Engineer: The target is a DUF3892 domain-containing protein from Microbacteriaceae: MADYAVTGVTKDDDGDIVEVCGPWGKVSLVTAVQLLRIGSTFYVPLKNNRRADITEVRGTNRPYLRTNWDGTTKNNLEELDPC

The starting nanobody, numbered sequentially along the chain, is: QVQLQESGGGLVQAGGSLRLSCAASGGTSSIYLMAWFRQAPGKAREFAAGIFLEDSFMDYEDSVKGRFTISRDNAKNTMYLQMNSLKPEDTAVYYCAAWASTSGDLYDLLDSEIYWGKGTQVTVSS

The predicted pose of the binder on its target:
């Protein structure tokens, strides 16, 4: 499976992420979660060749995505440009 | 119960092309991912290409990217693998696979059933 750099997100009217995208294209949240569960990886590129890995968090109603803590209070996913 | 039948394998010279087909039948409405795996002699079965049915996102193993194209005909419940610029190292048995949800929840892959075809031989001569 592949390792996908995420450079943008699409949010719904409630501010929830429903798509992620990068140089490789765009996928819905459903497909991103499916890809994670079968062994593909996603990350947000950071400066100095670093990365914040993206993980699935299973909520009561639906899963959502978050980055691993990178030593800051920033939410690396939430601050990306729109797809 | 999903059944998968591969076809289109055969012998081809290096640089040639083949198109594999995988016809799905049975309870196909819950399928969310179809894929091709391959197994070379003496090696483990490895992912080659996959297609996610919700948004048609396509994923490829690096060694086939740019040479293989996965596609699907929803009306026929058939997935295809167009294999171009074939190399001897592409020689393998190619298996069709399908993931079907048993829970109706598109996110709950742990309750999925995985169905496999019997495989079709592809041999690429040098």
């Amino acid at each position: 499976m592949a390792d996908y750099a995420v450079t943008g997100v699409t949010k719904d009217d409630d501010g929830d992420i429903v798509e992620v995208c990068g140089p490789w294209g765009k996928v819905s949240l459903v497909t991103a979660v499916q890809l994670l569960r079968i062994g593909s990886t996603f990350y947000v590129p950071l400066k100095n060749n670093r990365r914040a890995d993206i993980t699935e968090v299973r909520g009561t109603n639906r899963p959502y995505l978050r980055t691993n803590w990178d030593g800051t209070t920033k939410n690396n996913l939430e601050e990306l440009d729109p797809c | 119960q999903v059944q998968l039948q591969e076809s289109g394998g055969g012998l081809v010279q290096a640089g040639g092309s083949l198109r594999l087909s995988c016809a799905a039948s049975g309870g196909t409405s819950s399928i969310y991912l179809m894929a091709w795996f391959r197994q070379a002699p003496g090696k483990a079965r490895e992912f080659a290409a996959g297609i996610f049915l919700e948004d048609s996102f396509m994923d490829y193993e690096d060694s086939v990217k740019g040479r293989f194209t996965i596609s699907r005909d929803n009306a026929k419940n058939t997935m295809y693998l167009q294999m171009n610029s074939l190399k001897p190292e592409d020689t393998a048995v190619y298996y069709c696979a399908a993931w079907a949800s048993t829970s109706g929840d598109l996110y709950d892959l742990l309750d999925s059933e995985i169905y496999w075809g019997k495989g079709t031989q592809v041999t690429v001569s040098s």

Analyst: All structures and outcomes here are computed, and no experiment supports them.

Engineer: Round 1 puts Y32S, L53T and W99Y into the binder. What happens?

Analyst: Predicted affinity rises, making this the incumbent. In CDR1, Y32 rests against the target's Q34, whereas S32 hydrogen-bonds to it, a natural pairing for a hydroxyl and an amide. Position 53 in CDR2 stays out of contact, and Y99 in CDR3 now grazes Q34. The new bond may help, but no mutation can be credited alone.

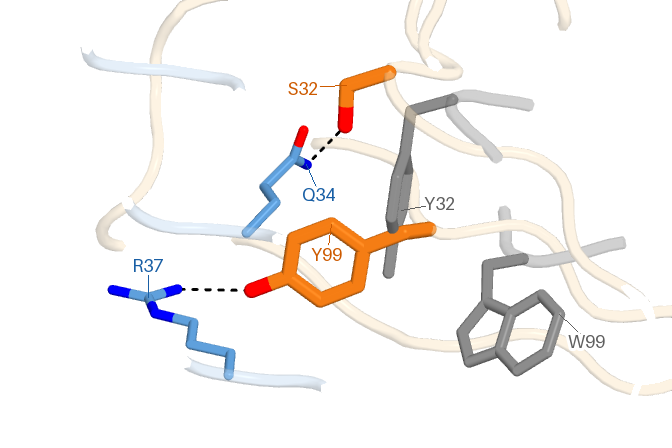
Y32S and W99Y near target Q34 and R37, with old side chains gray, new ones orange and target residues blue. Dashes in these pictures mark polar contacts in a single prediction; some don't hold up in repeat predictions, and the text doesn't count them.

Engineer: Round 2 tries L110D and S112V in CDR3.

Analyst: The modelled interface improves, and both carry forward. L110 lies against the target's P63, while D110 forms salt bridges with its R37 and R58. V112, like the serine, makes no lasting contact. Placing an acid beside arginines is the likelier explanation, though it isn't isolated.

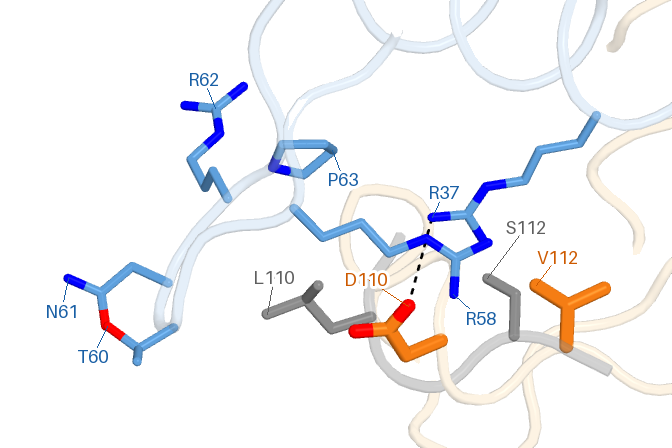
L110D and S112V with target R37, R58 and P63.

Engineer: What about L33V, D55Q and D59L in round 3?

Analyst: This ranks far lower, and the incumbent stays. In the incumbent, L33 meets the target's I38, D55 hydrogen-bonds to its T31 and S28 backbone, and D59 bonds to its Y4 and S40. The variant cannot be placed reliably, so disruption of those polar anchors is only a plausible cause.

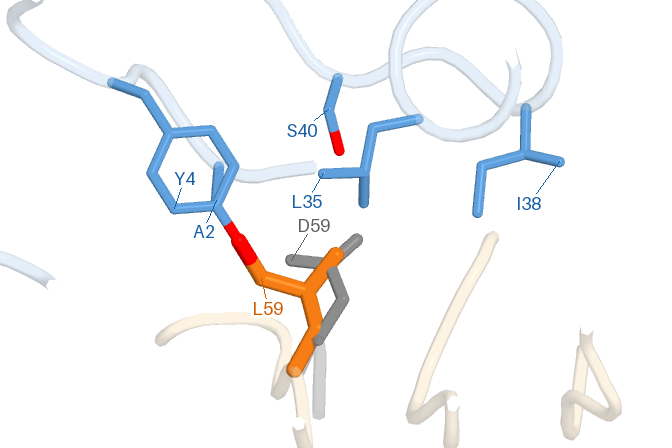
D59L with target Y4, L35, I38 and S40.

Engineer: Round 4 makes D59F alone, in CDR2.

Analyst: Predicted affinity falls sharply. F59 touches the target's L35 and I38 but cannot reproduce the aspartate's hydrogen bonds to Y4 and S40. The binder's framework residue E61 also loses its bond to the target's M1 backbone. Hydrophobic contact apparently doesn't compensate for leaving those hydroxyls without their partner.

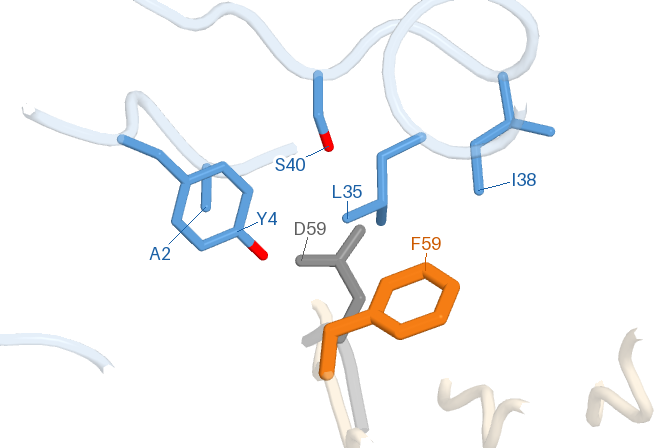
D59F with target Y4, L35, I38 and S40.

Engineer: Round 5 combines F52Y, Y99S and Y107F.

Analyst: The modelled interface deteriorates badly, leaving no trustworthy binding arrangement. The incumbent's F52, in CDR2, nestles against target T31, Q34 and L35, while Y99 meets I38 and Y107 meets V30. An added hydroxyl at 52 might fit poorly there, but the other mutations could be responsible.

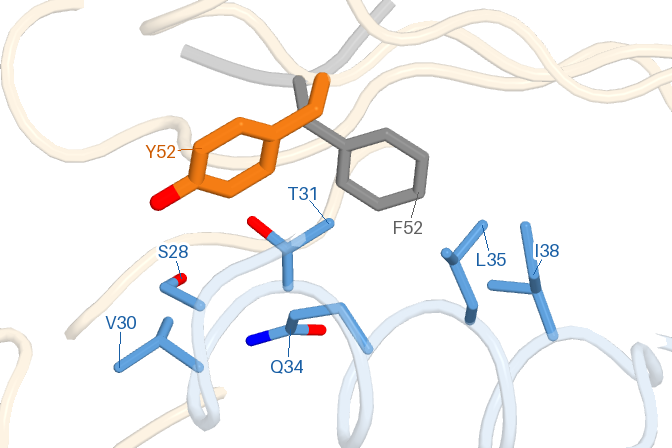
F52Y with target T31, Q34, L35 and I38.

Engineer: And round 6, with L33S, D59H and Y99D?

Analyst: Predicted affinity is far lower, and the binder's position becomes uncertain. Both L33 and Y99, which flank the target's I38, become small and polar, presumably poor company for isoleucine. Histidine also replaces the carboxylate that bonds to target Y4 and S40.

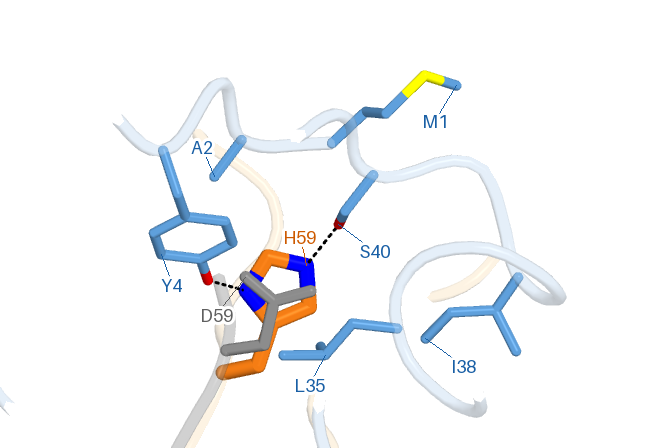
D59H with target Y4, L35 and S40.

Engineer: Round 7 brings F57Q and L106K.

Analyst: It ranks much lower, with no dependable model of the complex. F57 in CDR2 fills a largely hydrophobic patch formed by target Y4, W24, V27, T31 and L35, whereas L106 in CDR3 only brushes V30. Exchanging that ring for a polar amide is probably the larger cost.

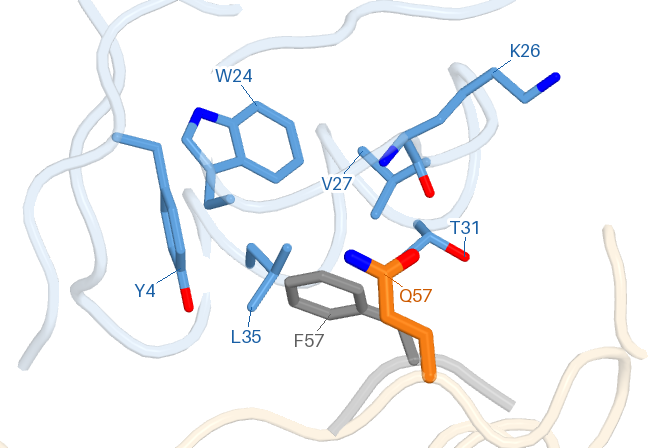
F57Q laid onto the earlier design's pose, with target Y4, W24, V27 and L35.

Engineer: How do D55L, F57V and L106V fare in round 8?

Analyst: Predicted affinity drops steeply, again without a settled pose. Valine keeps position 57 hydrophobic but may be too small to span the patch. Leucine also cannot make D55's hydrogen bonds to target S28 and T31, so the causes are entangled.

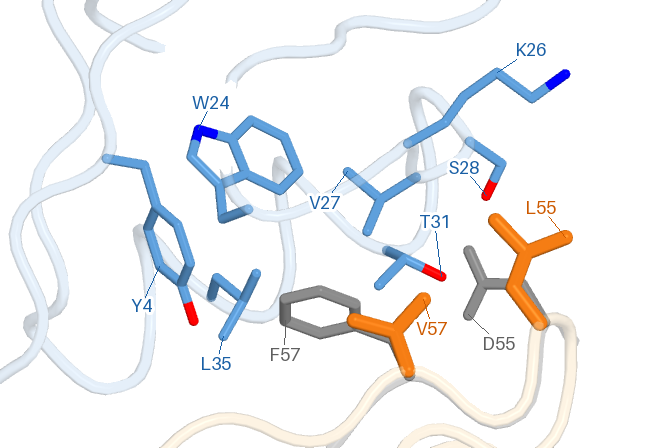
F57V and D55L with target Y4, W24, S28 and T31.

Engineer: Round 9 is E54Q, D55E and L109R.

Analyst: The modelled interface deteriorates markedly. Q54 loses the glutamate's bond to target S28, although E55 keeps bonding to S28 and T31. In CDR3, L109 covers target V30, V33 and Q34, and its backbone bonds to R37. R109 trades these for a salt bridge with target E56, but brings positive charge against R37, which loses its bridge to the binder's D110. Repulsion and lost packing plausibly outweigh the gain.

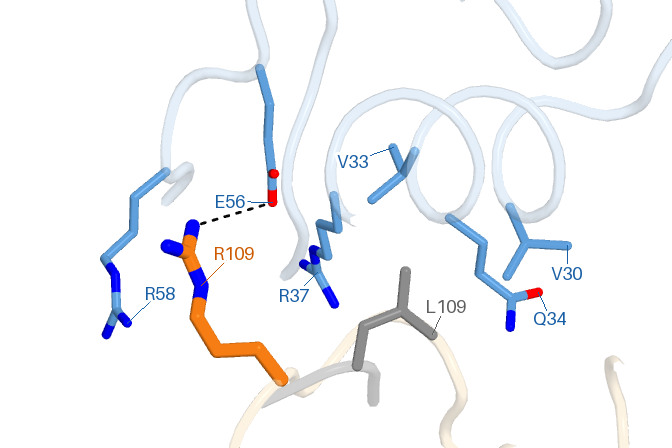
L109R with target V30, V33, R37 and E56.

Engineer: Round 10 tests F52G, Y107F and L109Y.

Analyst: The variant ranks far below the incumbent and has no credible docked position. Glycine removes the ring lying against target T31, Q34 and L35, probably leaving a gap. Tyrosine may also be too bulky for L109's place beside target V30 and V33.

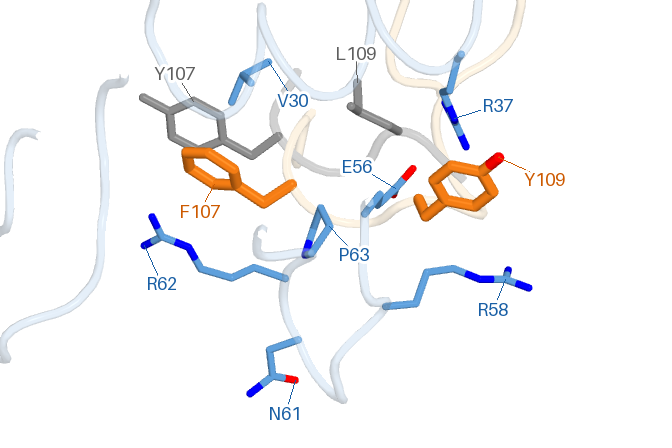
L109Y and Y107F with target V30, R37 and P63.

Engineer: What do F52I and D55E do in round 11?

Analyst: Predicted affinity is much lower. I52 keeps the phenylalanine's contacts with target T31 and Q34 but no longer reaches L35. E55 still bonds to S28 and T31. Shorter reach at 52 may be the cost, although the longer acid could be strained despite its bonds.

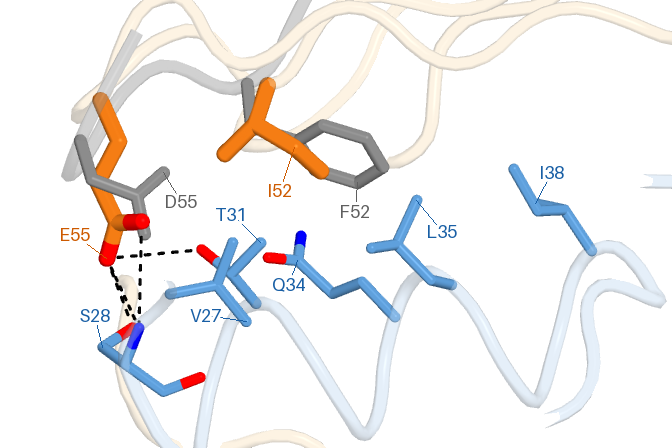
D55E and F52I with target S28, T31, Q34 and L35.

Engineer: Round 12 makes E54V alone, in CDR2.

Analyst: Predicted affinity rises, giving a new incumbent. The glutamate's hydrogen bond to target S28 gives way to valine resting against V30, and the binder's D55 gains contact with V27. A compact nonpolar group seems worth more here than an exposed hydrogen bond. The gain comes even though the binder's D110 loses its salt bridge to R37.

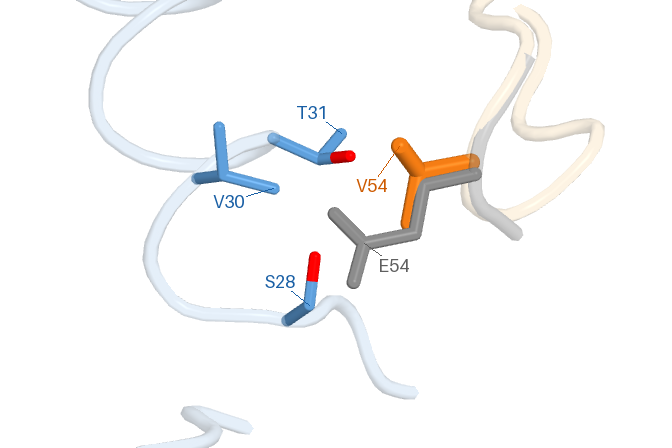
E54V with target S28, V30 and T31.

Engineer: Round 13 introduces M58L, D105N and D111N.

Analyst: This ranks higher and becomes the incumbent. Position 58 in CDR2 only skims the target's Y4 before and after, and CDR3 positions 105 and 111 never make steady contact. The binder's L109 gains packing against R37, while D55 loses some against T31. These contacts don't explain the improvement.

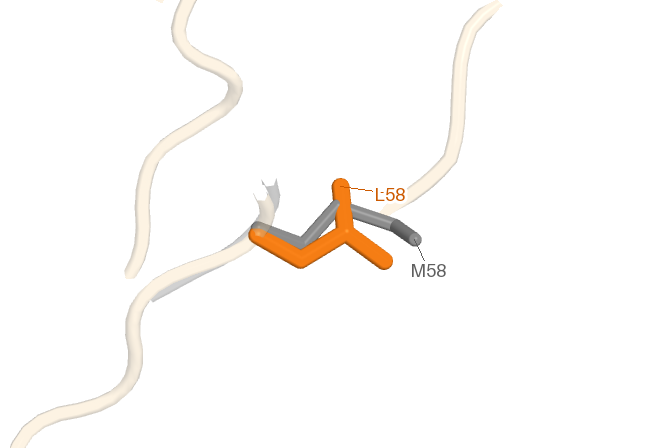
M58L, with no target residue close enough to be drawn.

Engineer: What follows from S32R, F52H and V54I in round 14?

Analyst: Predicted affinity falls a long way. R32 loses the serine's hydrogen bond to target Q34, and H52 loses the phenylalanine's contact with I38, while I54 still meets V30. The binder's D59 also lets go of target S40. A smaller, more polar ring may suit this helix poorly, but the blame can't be divided.

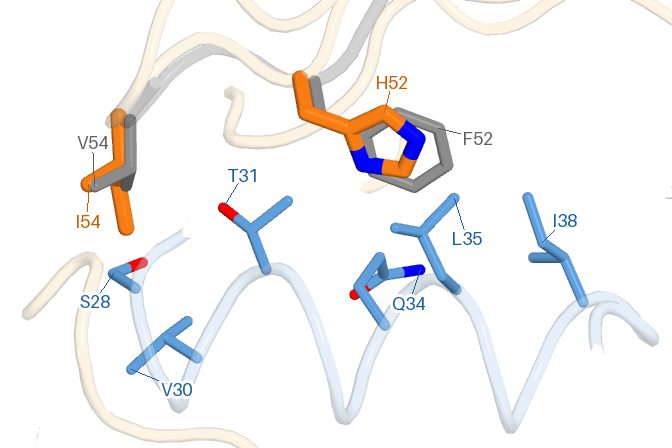
F52H and V54I with target V30, T31, Q34, L35 and I38.

Engineer: Round 15 pairs F52L with L33Q and Y99F.

Analyst: The modelled interface deteriorates severely, and no reliable pose emerges. The incumbent's L33 and Y99 make only glancing contacts, while F52 spans target T31, Q34, L35 and I38. Leucine may not replace that flat surface, though the other mutations could disturb the loops.

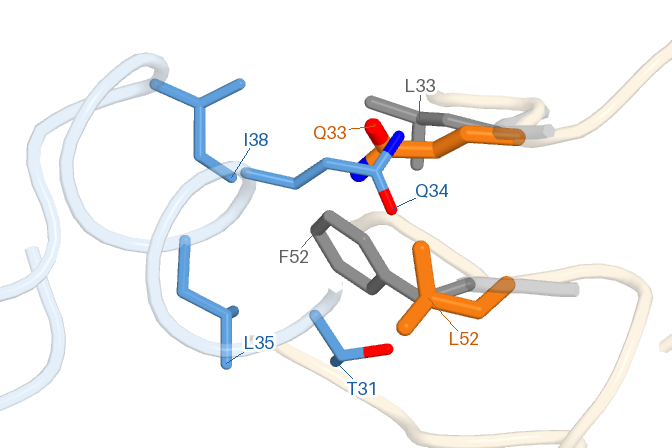
F52L and L33Q laid onto the earlier design's pose, with target Q34, L35 and I38.

Engineer: And F52I with F57S, in round 16?

Analyst: It ranks far lower and cannot be positioned with confidence. Both rings bordering the target's L35 disappear, and serine offers little to Y4, W24 and V27. This probably strips out the interface's hydrophobic center.

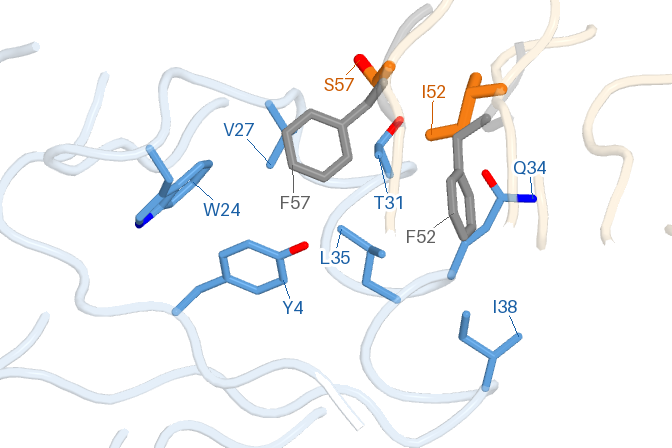
F52I and F57S laid onto the earlier design's pose, with target Y4, W24, V27 and L35.

Engineer: Round 17 tries F52S, Y99N and L109V.

Analyst: Predicted affinity is far lower. S52 hydrogen-bonds to target T31 but gives up Q34, L35 and I38. N99 exchanges a light touch on I38 for bonds to Q34. V109 keeps V33 and the backbone bond to R37 and picks up P63, but loses V30 and Q34. The new hydrogen bonds apparently cannot repay the lost packing.

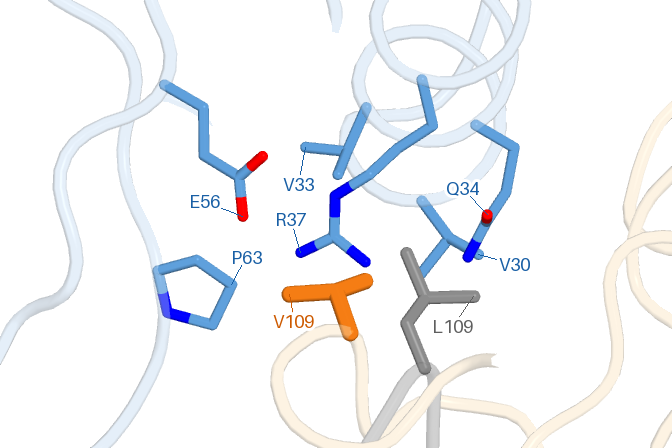
L109V with target V30, V33, Q34, R37 and P63.

Engineer: Round 18 makes V54W alone.

Analyst: Predicted affinity falls sharply. Tryptophan abandons the valine's contact with target V30 and only grazes T31, while the binder's D55 loses packing against V27 and S28. The salt bridge from D110 to target R37 returns without rescuing it. The large ring seems unable to sit where valine does.

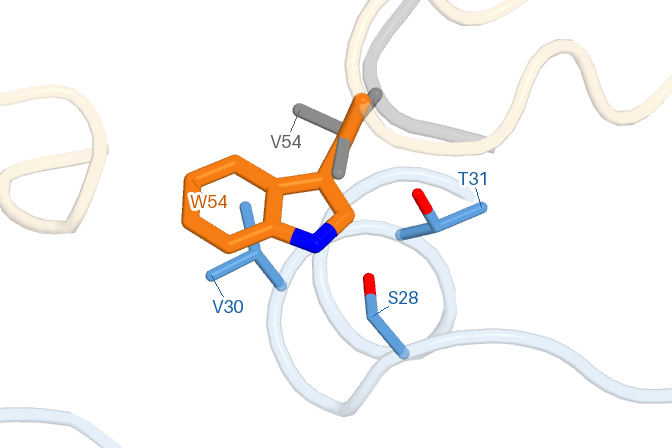
V54W with target S28, V30 and T31.

Engineer: Which design is best overall?

Analyst: The round 13 design, which ranks far above the start and has a confidently modelled interface. It carries Y32S, L53T, E54V, M58L, W99Y, D105N, L110D, D111N and S112V: QVQLQESGGGLVQAGGSLRLSCAASGGTSSISLMAWFRQAPGKAREFAAGIFTVDSFLDYEDSVKGRFTISRDNAKNTMYLQMNSLKPEDTAVYYCAAYASTSGNLYDLDNVEIYWGKGTQVTVSS

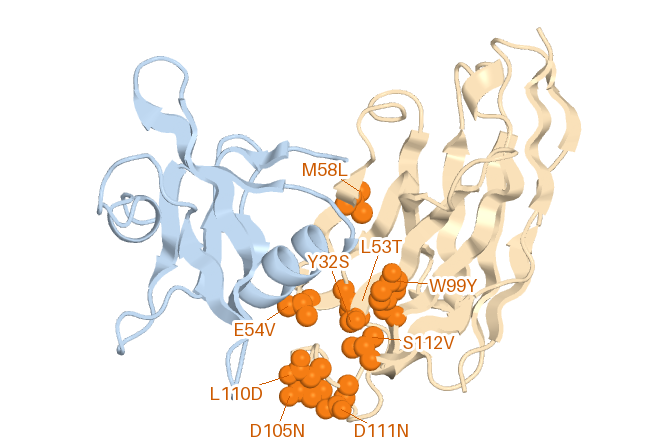
The final complex, with the target pale blue, the binder pale orange and side chains that differ from the start as orange spheres.

Engineer: What does this target want from a binder?

Analyst: The predictions favor covering its helix from V30 to I38, and the adjoining Y4, W24 and V27, with well-fitted hydrophobic side chains. The binder's F52 and F57 supply the central rings, L109 lies along the helix with its backbone bonded to R37, and V54 and Y107 meet V30. Around these, they favor short polar partners: S32 for target Q34, D55 for S28 and T31, and D59 for Y4 and S40. An acid at 110 is compatible, but its bridge to R37 appears dispensable.

The clearest evidence, from single mutations, favors valine over glutamate or tryptophan at 54, and aspartate over phenylalanine at 59. The combined mutations also argue, less directly, against replacing either central phenylalanine, lengthening D55, or putting positive charge next to the target's R37.